User: The target is Fumarase D from Salmonella typhi, and the binder is an antibody Fv.

Target sequence: MTKPTKDDELYREMCRVVGKVVLEMRDLGQEPKYIVIAGVLRTALANQRIQRSALEKQAMETVINALARS

Starting design: VH: QVQLVQSGAEVKKPGASVKVSCKASGYTFTDYVLNWMRQAPGQGLEWMGWIQPGEGRTTYADKFQGRVTFTLDTSISTAYMELSRLRSDDTAVYYCARETRSFIESVAHYWGQGTLVTVSS VL: DVVMTQSPLSLPVTLGQPASISCRSSQSLLLGNLFDYLHWYLQKPGQSPQLLIYLASNRFSGVPDRFSGSGSGTDFTLKISRVEAEDVGVYYCMQTGYTPDTFGQGTKLEIK

A model of the two together, with the target as the first chain:
């Protein structure tokens, strides 16, 4: 199997991010509406405590933009 | 399995410095923020700041700015808190605490056992 | 800094009776209209603090369902429906929405 490209890596990271947020919301009894997922990710990006890779930040931003258009 | 083991009690004179260690195990040390808190005898909890392992980025509460330094030795998964120019009102139990890693909230839920620092003349 | 004010500071309770602790913040902790960044800890005698409730109303894993949290914005309540001997200790609210993180003064729960 060939190594993933940058675009493949971004898509996988987007899936990981969305999946984690949805599962965290499920644990909190929150319905995973698109606007709530986007809000969670915006707040998390502003959190100075957590060091995030450039790939993770890009994935989060891309998901926010995709879900805001819905 | 996550453990935070702190160094032993210390007795210091006013004007001295103290360095408390917090050795982590059971997780990837560089992935999680560590907080430092203290608690004076018979008093409540006070947040001192956090350190982001990996890059070593820190935030200190304003009242400790200039007197406290957080450092790391990642080769032994250990964090340190050094408090200088000690006063008698720095007598407290000092705690390290690790946060969860969450998109919604990272909250401290693994705490060290505490280190009593006594400052007396 | 966000000031966290607890009441009462001392809470003697008869075993099996309910208990209620109030926590008020000087600023709203409801960030982004999504979650309240308010947490509750119990410090049992001689122990490190332990997390009970996070994000105002969510019980941490292993916490008995007799503990519940409620409130939003600036006013929060921790309730214990039936106090047991193991519930003795000091209860703290803590906010993490604003730097610096700040704690309430603590509420000492005792069995009378």
């Amino acid at each position: 199997m060939t190594k993933p490209t940058k675009d493949d890596e971004l898509y996988r990271e987007m899936c990981r991010v969305v999946g984690k947020v949805v599962l965290e919301m499920r644990d909190l009894g929150q319905e995973p509406k698109y606007i709530v997922i986007a809000g969670v990710l915006r707040t998390a990006l502003a959190n100075q405590r957590i060091q995030r890779s450039a790939l993770e930040k890009q994935a989060m931003e891309t998901v926010i933009n995709a879900l805001a258009r819905s | 399995q996550v453990q935070l083991v702190q160094s032993g009690a210390e007795v210091k004179k006013p004007g001295a410095s103290v360095k408390v260690s917090c050795k982590a195990s059971g997780y990837t040390f560089t992935d999680y923020v560590l907080n430092w808190m203290r608690q004076a005898p018979g008093q409540g909890l006070e947040w001192m700041g956090w350190i982001q392992p990996g890059e070593g980025r820190t935030t200190y509460a304003d009242k400790f700015q200039g007197r406290v330094t957080f450092t790391l030795d990642t080769s032994i998964s250990t964090a340190y808190m050094e408090l200088s120019r000690l006063r008698s009102d720095d007598t407290a139990v000092y705690y390290c605490a690790r946060e969860t890693r969450s998109f919604i909230e990272s909250v401290a839920h693994y705490w060290g056992q505490g280190t009593l620092v006594t400052v007396s003349s | 800094d966000v000031v966290m004010t607890q009441s009462p500071l001392s809470l003697p309770v008869t075993l099996g009776q309910p208990a209620s602790i109030s926590c008020r913040s000087s600023q709203s902790l409801l960030l982004g209209n999504l979650f309240d960044y308010l947490h509750w800890y119990l410090q049992k005698p001689g122990q490190s603090p332990q997390l009970l409730i996070y994000l105002a109303s969510n019980r941490f894993s292993g916490v008995p369902d007799r503990f519940s949290g409620s409130g939003s914005g600036t006013d929060f309540t921790l309730k214990i429906s039936r106090v047991e001997a193991e519930d003795v200790g000091v209860y703290y609210c803590m906010q993490t929405g604003y730097t610096p993180d700040t704690f309430g003064q603590g509420t000492k729960l005792e069995i009378k």

Where do they meet?

Model: The site combines a helical surface, including Val17, Val21, Glu24, Leu28, Val40 and Glu56, with loop residues Gln30 and Asn47 through Arg52. All structures and outcomes here are computed, and none is confirmed by measurement. Binder residues carry H: or L: for heavy or light chain, target residues have no prefix, and numbering is sequential along each chain. Each trial is compared with the template, the best design so far.

User: What happens with H:V33H and H:S102R?

Model: H:Val33 rests against Arg49, and H:Ser102 hydrogen-bonds to Glu24. The pair probably scores below the template, which stays. The histidine reaches Ile50 and Gln51, while the arginine forms a salt bridge with Asp27. These gains may not repay the lost hydrogen bonds from H:Ser102 to Glu24 and from H:Arg101 to the Gln51 backbone.

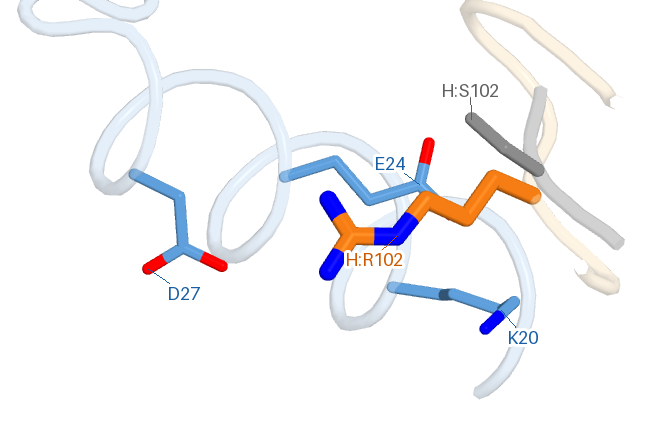
H:S102R is shown with the old side chain gray, the new one orange, and target residues Lys20, Glu24 and Asp27 blue. These views use one predicted model apiece and draw its polar contacts as dashes; the discussion ignores those that don't recur across predictions.

User: And H:F103M with L:D101E?

Model: H:Phe103, in CDR-H3, fills a largely hydrophobic pocket involving Val17, Lys20, Val21, Leu41, Arg52 and Met60. L:Asp101 pairs with Arg49. This trial scores below the template. Glutamate keeps the salt bridge, but methionine packs only against Lys20, Val21 and Met60, suggesting that a slim chain fills the pocket less well than a ring.

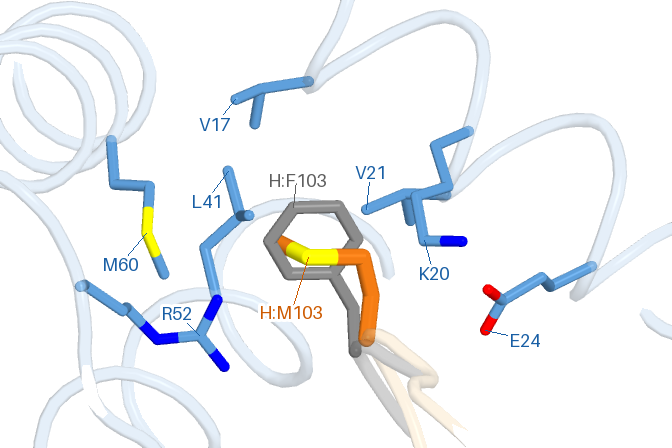
H:F103M is shown among Val17, Val21, Leu41 and Met60.

User: What about H:F103Y and L:F35Y?

Model: H:Phe103 occupies that pocket, while L:Phe35 lies against Leu28, Gln30 and Val40. The result scores above the template and replaces it. Both rings keep most or all of their packing, and hydrogen bonds form from H:Tyr103 to Glu56 and from L:Tyr35 to Gln30. Either hydroxyl, or both, may explain the gain, which comes despite losing the L:Asp101 salt bridge.

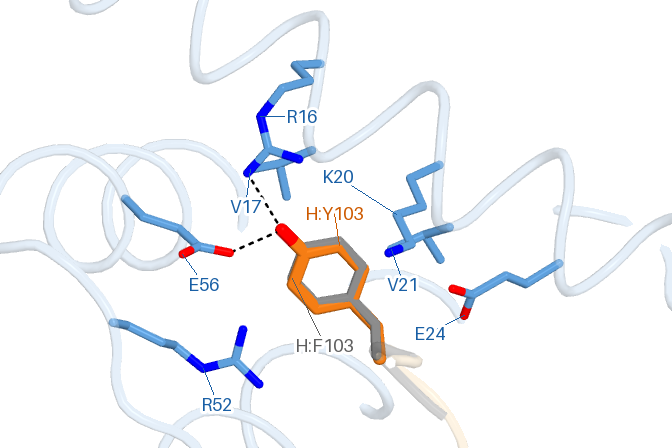
H:F103Y is shown with Arg16, Val21, Arg52 and Glu56.

User: How do H:Q52N and H:E55D fare?

Model: In CDR-H2, H:Gln52 contacts Arg49 and Gln51, and H:Glu55 contacts Gln51. Shortened together, they score below the template. Their backbone-involving hydrogen bonds survive, but H:Asn52 no longer packs against Arg49, nor H:Asp55 against Gln51. Reduced reach toward this loop may be the cost.

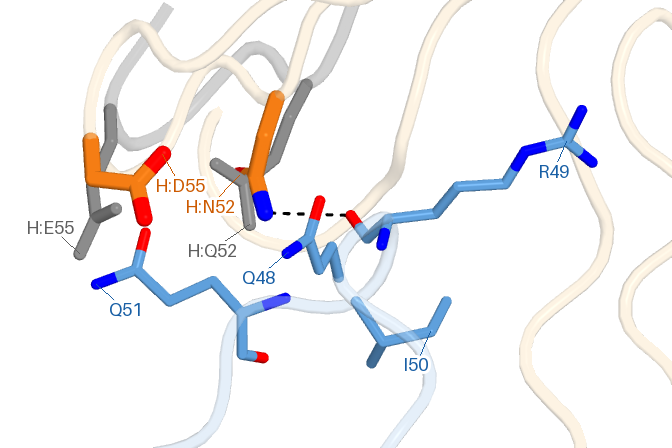
H:Q52N and H:E55D are shown beside Gln48 through Gln51.

User: What do H:G54Q and L:Y35W do?

Model: H:Gly54 grazes Gln51, and L:Tyr35 combines ring packing with its bond to Gln30. The design scores below the template. Glutamine adds packing against Gln51, but neighboring H:Gln52 loses its loop contacts. Tryptophan keeps the ring's neighbors without the hydrogen bond. Either loss could matter.

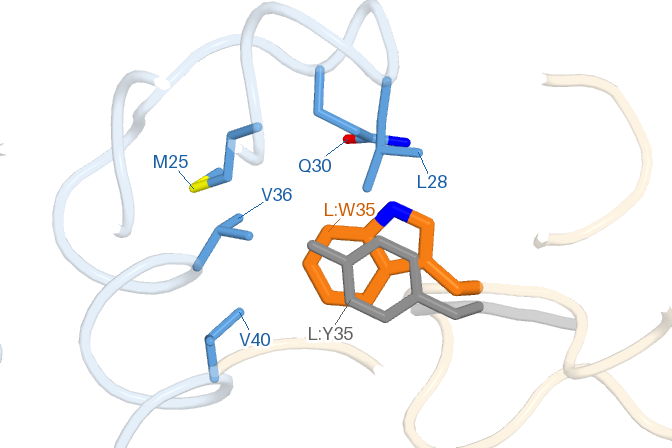
L:Y35W is shown near Leu28, Gln30 and Val40.

User: And H:Y103F with L:Y35L?

Model: These tyrosines bond to Glu56 and Gln30, respectively. Replacing both scores far below the template. Phenylalanine still fills the pocket, but both hydroxyl bonds vanish, as does a salt bridge from H:Arg101 to Glu56. Leucine touches only Gln30. The polar losses and the thinner packing probably add up.

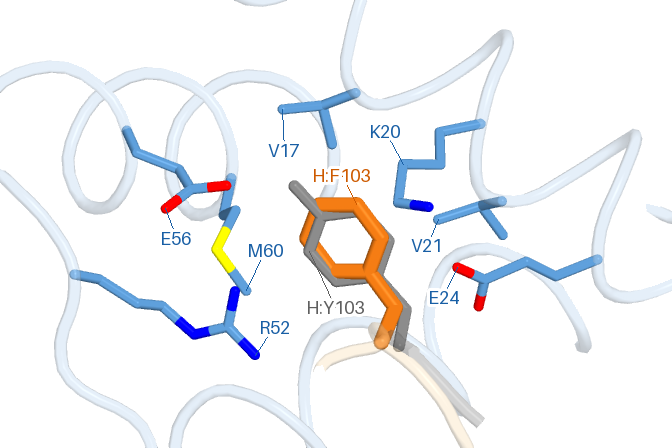
H:Y103F is shown with Val21, Glu56 and Met60.

User: What about H:Y103R and L:L55W?

Model: H:Tyr103 sits in the pocket, and L:Leu55 leans on Leu28. This variant scores far below the template. Its modelled placement is too uncertain to describe contacts. Burying a charge among hydrophobic residues is plausibly costly, though the bulky tryptophan could also interfere.

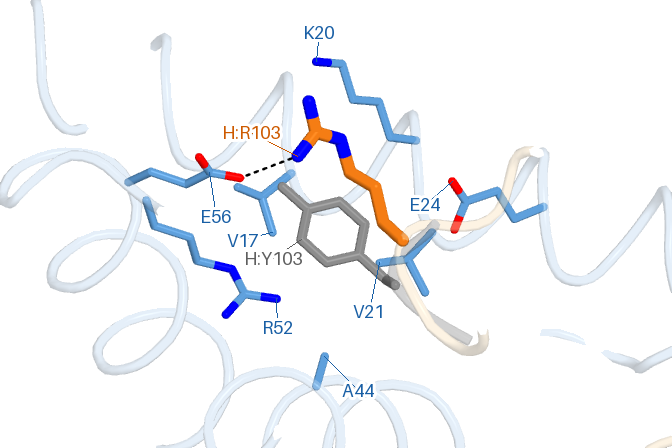
H:Y103R is shown with Val17, Val21, Arg52 and Glu56.

User: What comes of H:E55N and L:L34S?

Model: H:Glu55 packs against Gln51 and bonds to it through its own backbone, while L:Leu34 skims Gln30, Val36, Gly39 and Val40. Together the mutations score below the template. Asparagine keeps the packing, but both it and H:Arg101 lack the earlier bonds to Gln51, which may explain the drop. Serine makes only faint contact with a mostly nonpolar patch.

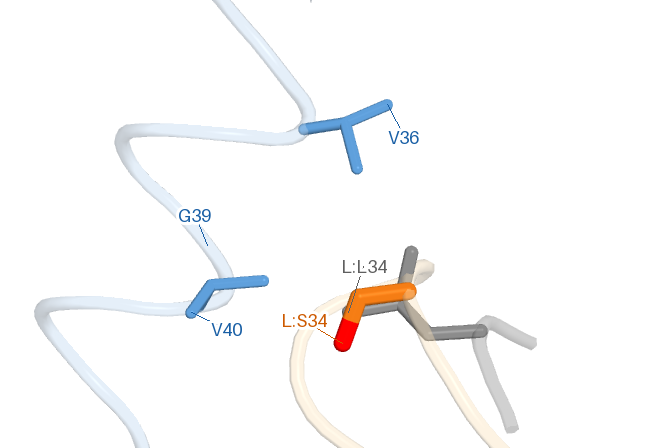
L:L34S is shown near Val36, Gly39 and Val40.

User: How about H:E55D with H:S106N?

Model: H:Glu55 has those Gln51 contacts, and H:Ser106 just brushes Ile50. The pair scores above the template, so both mutations carry forward. H:Asn106 packs against Ile50 and hydrogen-bonds to Asn47, H:Asp55 stays against Gln51, and the L:Asp101 salt bridge returns. Asparagine's longer polar reach is a plausible contributor, although its effect is not isolated.

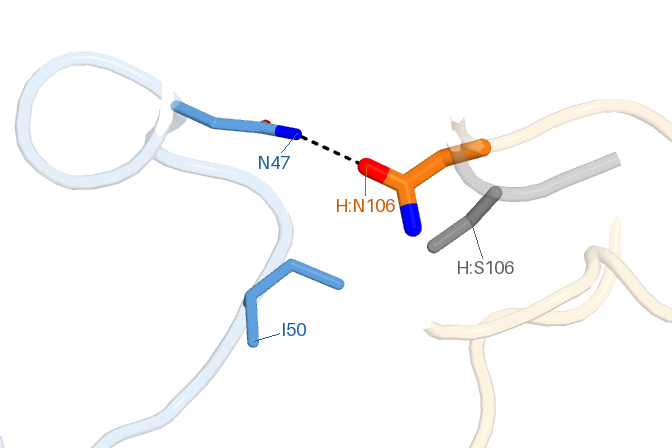
H:S106N is shown beside Asn47 and Ile50.

User: And L:L31I with L:F60A?

Model: Neither original residue touches the target consistently. The trial scores about level with the template, which is retained. Isoleucine only grazes Thr43 and alanine makes no lasting contact, so these positions appear peripheral.

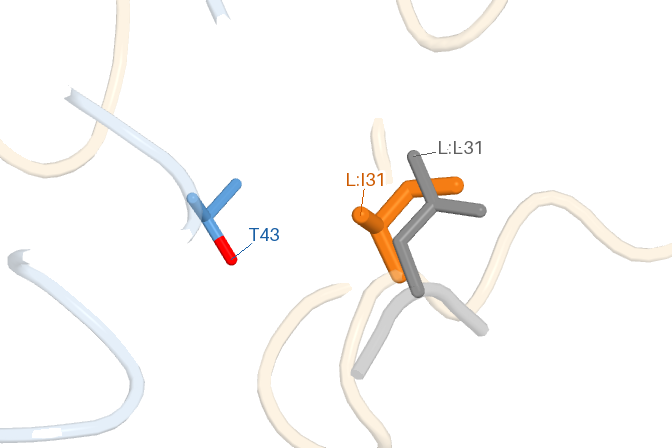
L:L31I is shown near Thr43.

User: What if L:F60A accompanies H:Q52N?

Model: L:Phe60 has no stable partner on the target, and H:Gln52 now packs against Gln51. This combination scores below the template. Asparagine trades that packing for a bond to the Arg49 backbone. Since L:F60A seems tolerated in the previous trial, and both designs with H:Q52N fall back, the shorter amide is the likelier cause.

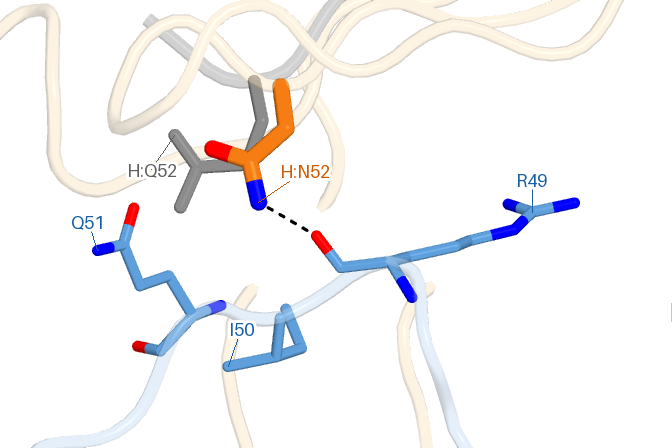
H:Q52N is shown with Arg49, Ile50 and Gln51.

User: What happens with H:R101E and L:Y35L?

Model: H:Arg101 bonds to Lys20 through its own backbone and to the backbone of Gln51, but lies near the like-charged Arg52. L:Tyr35 contacts Leu28, Gln30 and Val40. The design scores slightly below the template. Glutamate gains a salt bridge with Lys20, while leucine again keeps only Gln30 packing. Better charge matching may partly offset the missing ring.

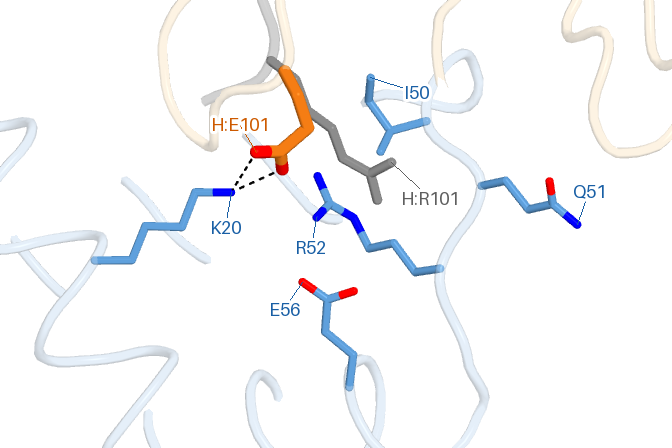
H:R101E is shown among Lys20, Gln51, Arg52 and Glu56.

User: And H:Q52L with H:Y103F?

Model: H:Gln52 rests on Gln51, and H:Tyr103 bonds to Glu56 from the pocket. Here the design scores far below the template. Leucine shifts to Arg49 and Ile50, and phenylalanine stays in the pocket without the Glu56 bond. Both trials containing H:Y103F fall steeply, which points to the hydroxyl, though each includes another mutation.

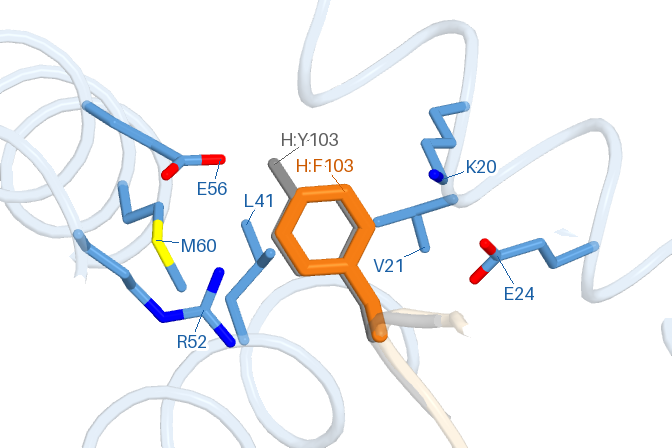
H:Y103F is shown with Leu41, Arg52, Glu56 and Met60.

User: How do H:I104M and L:D101E fare?

Model: H:Ile104 nestles against Glu24, Met25, Leu28 and Val40, and L:Asp101 pairs with Arg49. Their replacements score below the template. Methionine loses the Glu24 contact, and glutamate makes no salt bridge this time. Branched isoleucine may fit this patch better, but the two effects cannot be separated.

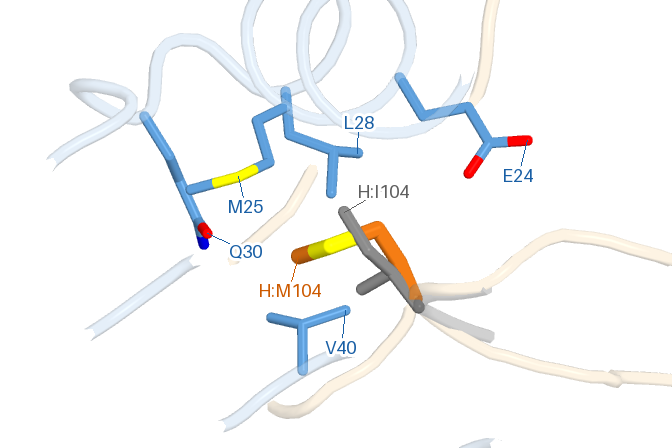
H:I104M is shown against Glu24, Met25, Leu28 and Val40.

User: What about H:W50Q and L:L55M?

Model: H:Trp50 lies against Arg49, and L:Leu55 lightly touches Leu28. The variant scores roughly even with the template and is not adopted. Glutamine also packs against Arg49, while methionine has no lasting contact. Nearby, H:Gln52 and H:Thr59 gain bonds to the target loop's backbone, perhaps compensating for the large ring.

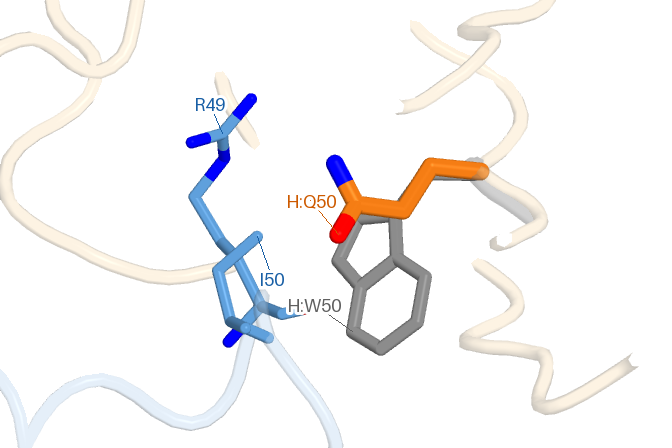
H:W50Q is shown near Arg49 and Ile50, with the old binder overlaid on the new pose.

User: And L:T96D with L:Y98H?

Model: Neither CDR-L3 residue holds a steady contact with the target. The pair scores above the template and takes its place. The new residues make no steady contact either. Elsewhere, H:Gln52 bonds to the Arg49 backbone, H:Arg101 meets Ile50 and H:Tyr103 packs against Glu24, while the L:Asp101 salt bridge disappears. The effect may be indirect, as the contacts do not clearly explain it.

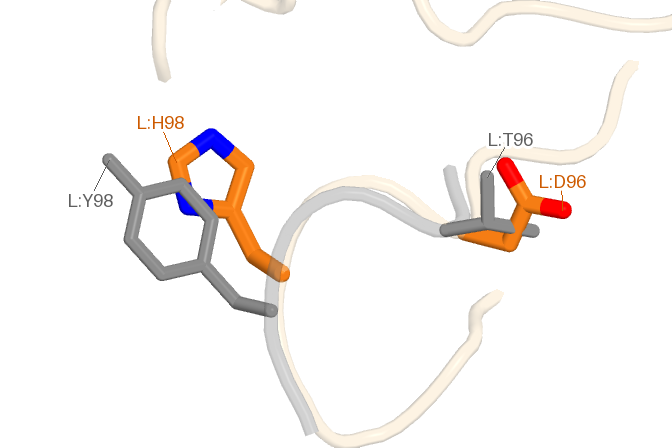
L:T96D and L:Y98H are shown with no target residue close enough to draw.

User: Which design is best overall?

Model: It is the one carrying H:E55D, H:F103Y, H:S106N, L:F35Y, L:T96D and L:Y98H. It scores far above the start, and its interface is predicted with confidence.

Final design: VH: QVQLVQSGAEVKKPGASVKVSCKASGYTFTDYVLNWMRQAPGQGLEWMGWIQPGDGRTTYADKFQGRVTFTLDTSISTAYMELSRLRSDDTAVYYCARETRSYIENVAHYWGQGTLVTVSS VL: DVVMTQSPLSLPVTLGQPASISCRSSQSLLLGNLYDYLHWYLQKPGQSPQLLIYLASNRFSGVPDRFSGSGSGTDFTLKISRVEAEDVGVYYCMQDGHTPDTFGQGTKLEIK

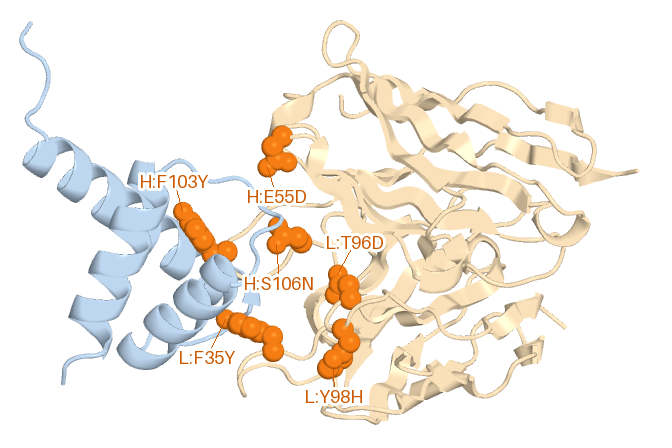
The final complex is shown with the target pale blue, the binder pale orange, and side chains that differ from the start as orange spheres.

User: What does this target want from a binder?

Model: The predictions favor rings that both pack and hydrogen-bond: H:Tyr103 in the hydrophobic pocket, reaching Glu56 and, in the final model, Arg16, and L:Tyr35 across Leu28 and Val40, reaching Gln30. Hydrophobic H:Ile104 covers the patch around Met25 and Leu28.

Along the target loop, they favor acidic H:Glu99 opposite Arg49 and polar side chains of suitable reach, namely H:Gln52, H:Asp55 and H:Asn106. The last keeps its Ile50 packing in the final model, though not its Asn47 bond. L:Asp96 and L:His98 are favored together for unclear reasons, while L:Leu31, L:Phe60 and H:Trp50 appear to tolerate the changes tried.

Because the mutations come in pairs, individual preferences remain inferences. The predictions argue most strongly against replacing H:Tyr103, even with phenylalanine, and also disfavor replacing L:Tyr35 or shortening H:Gln52.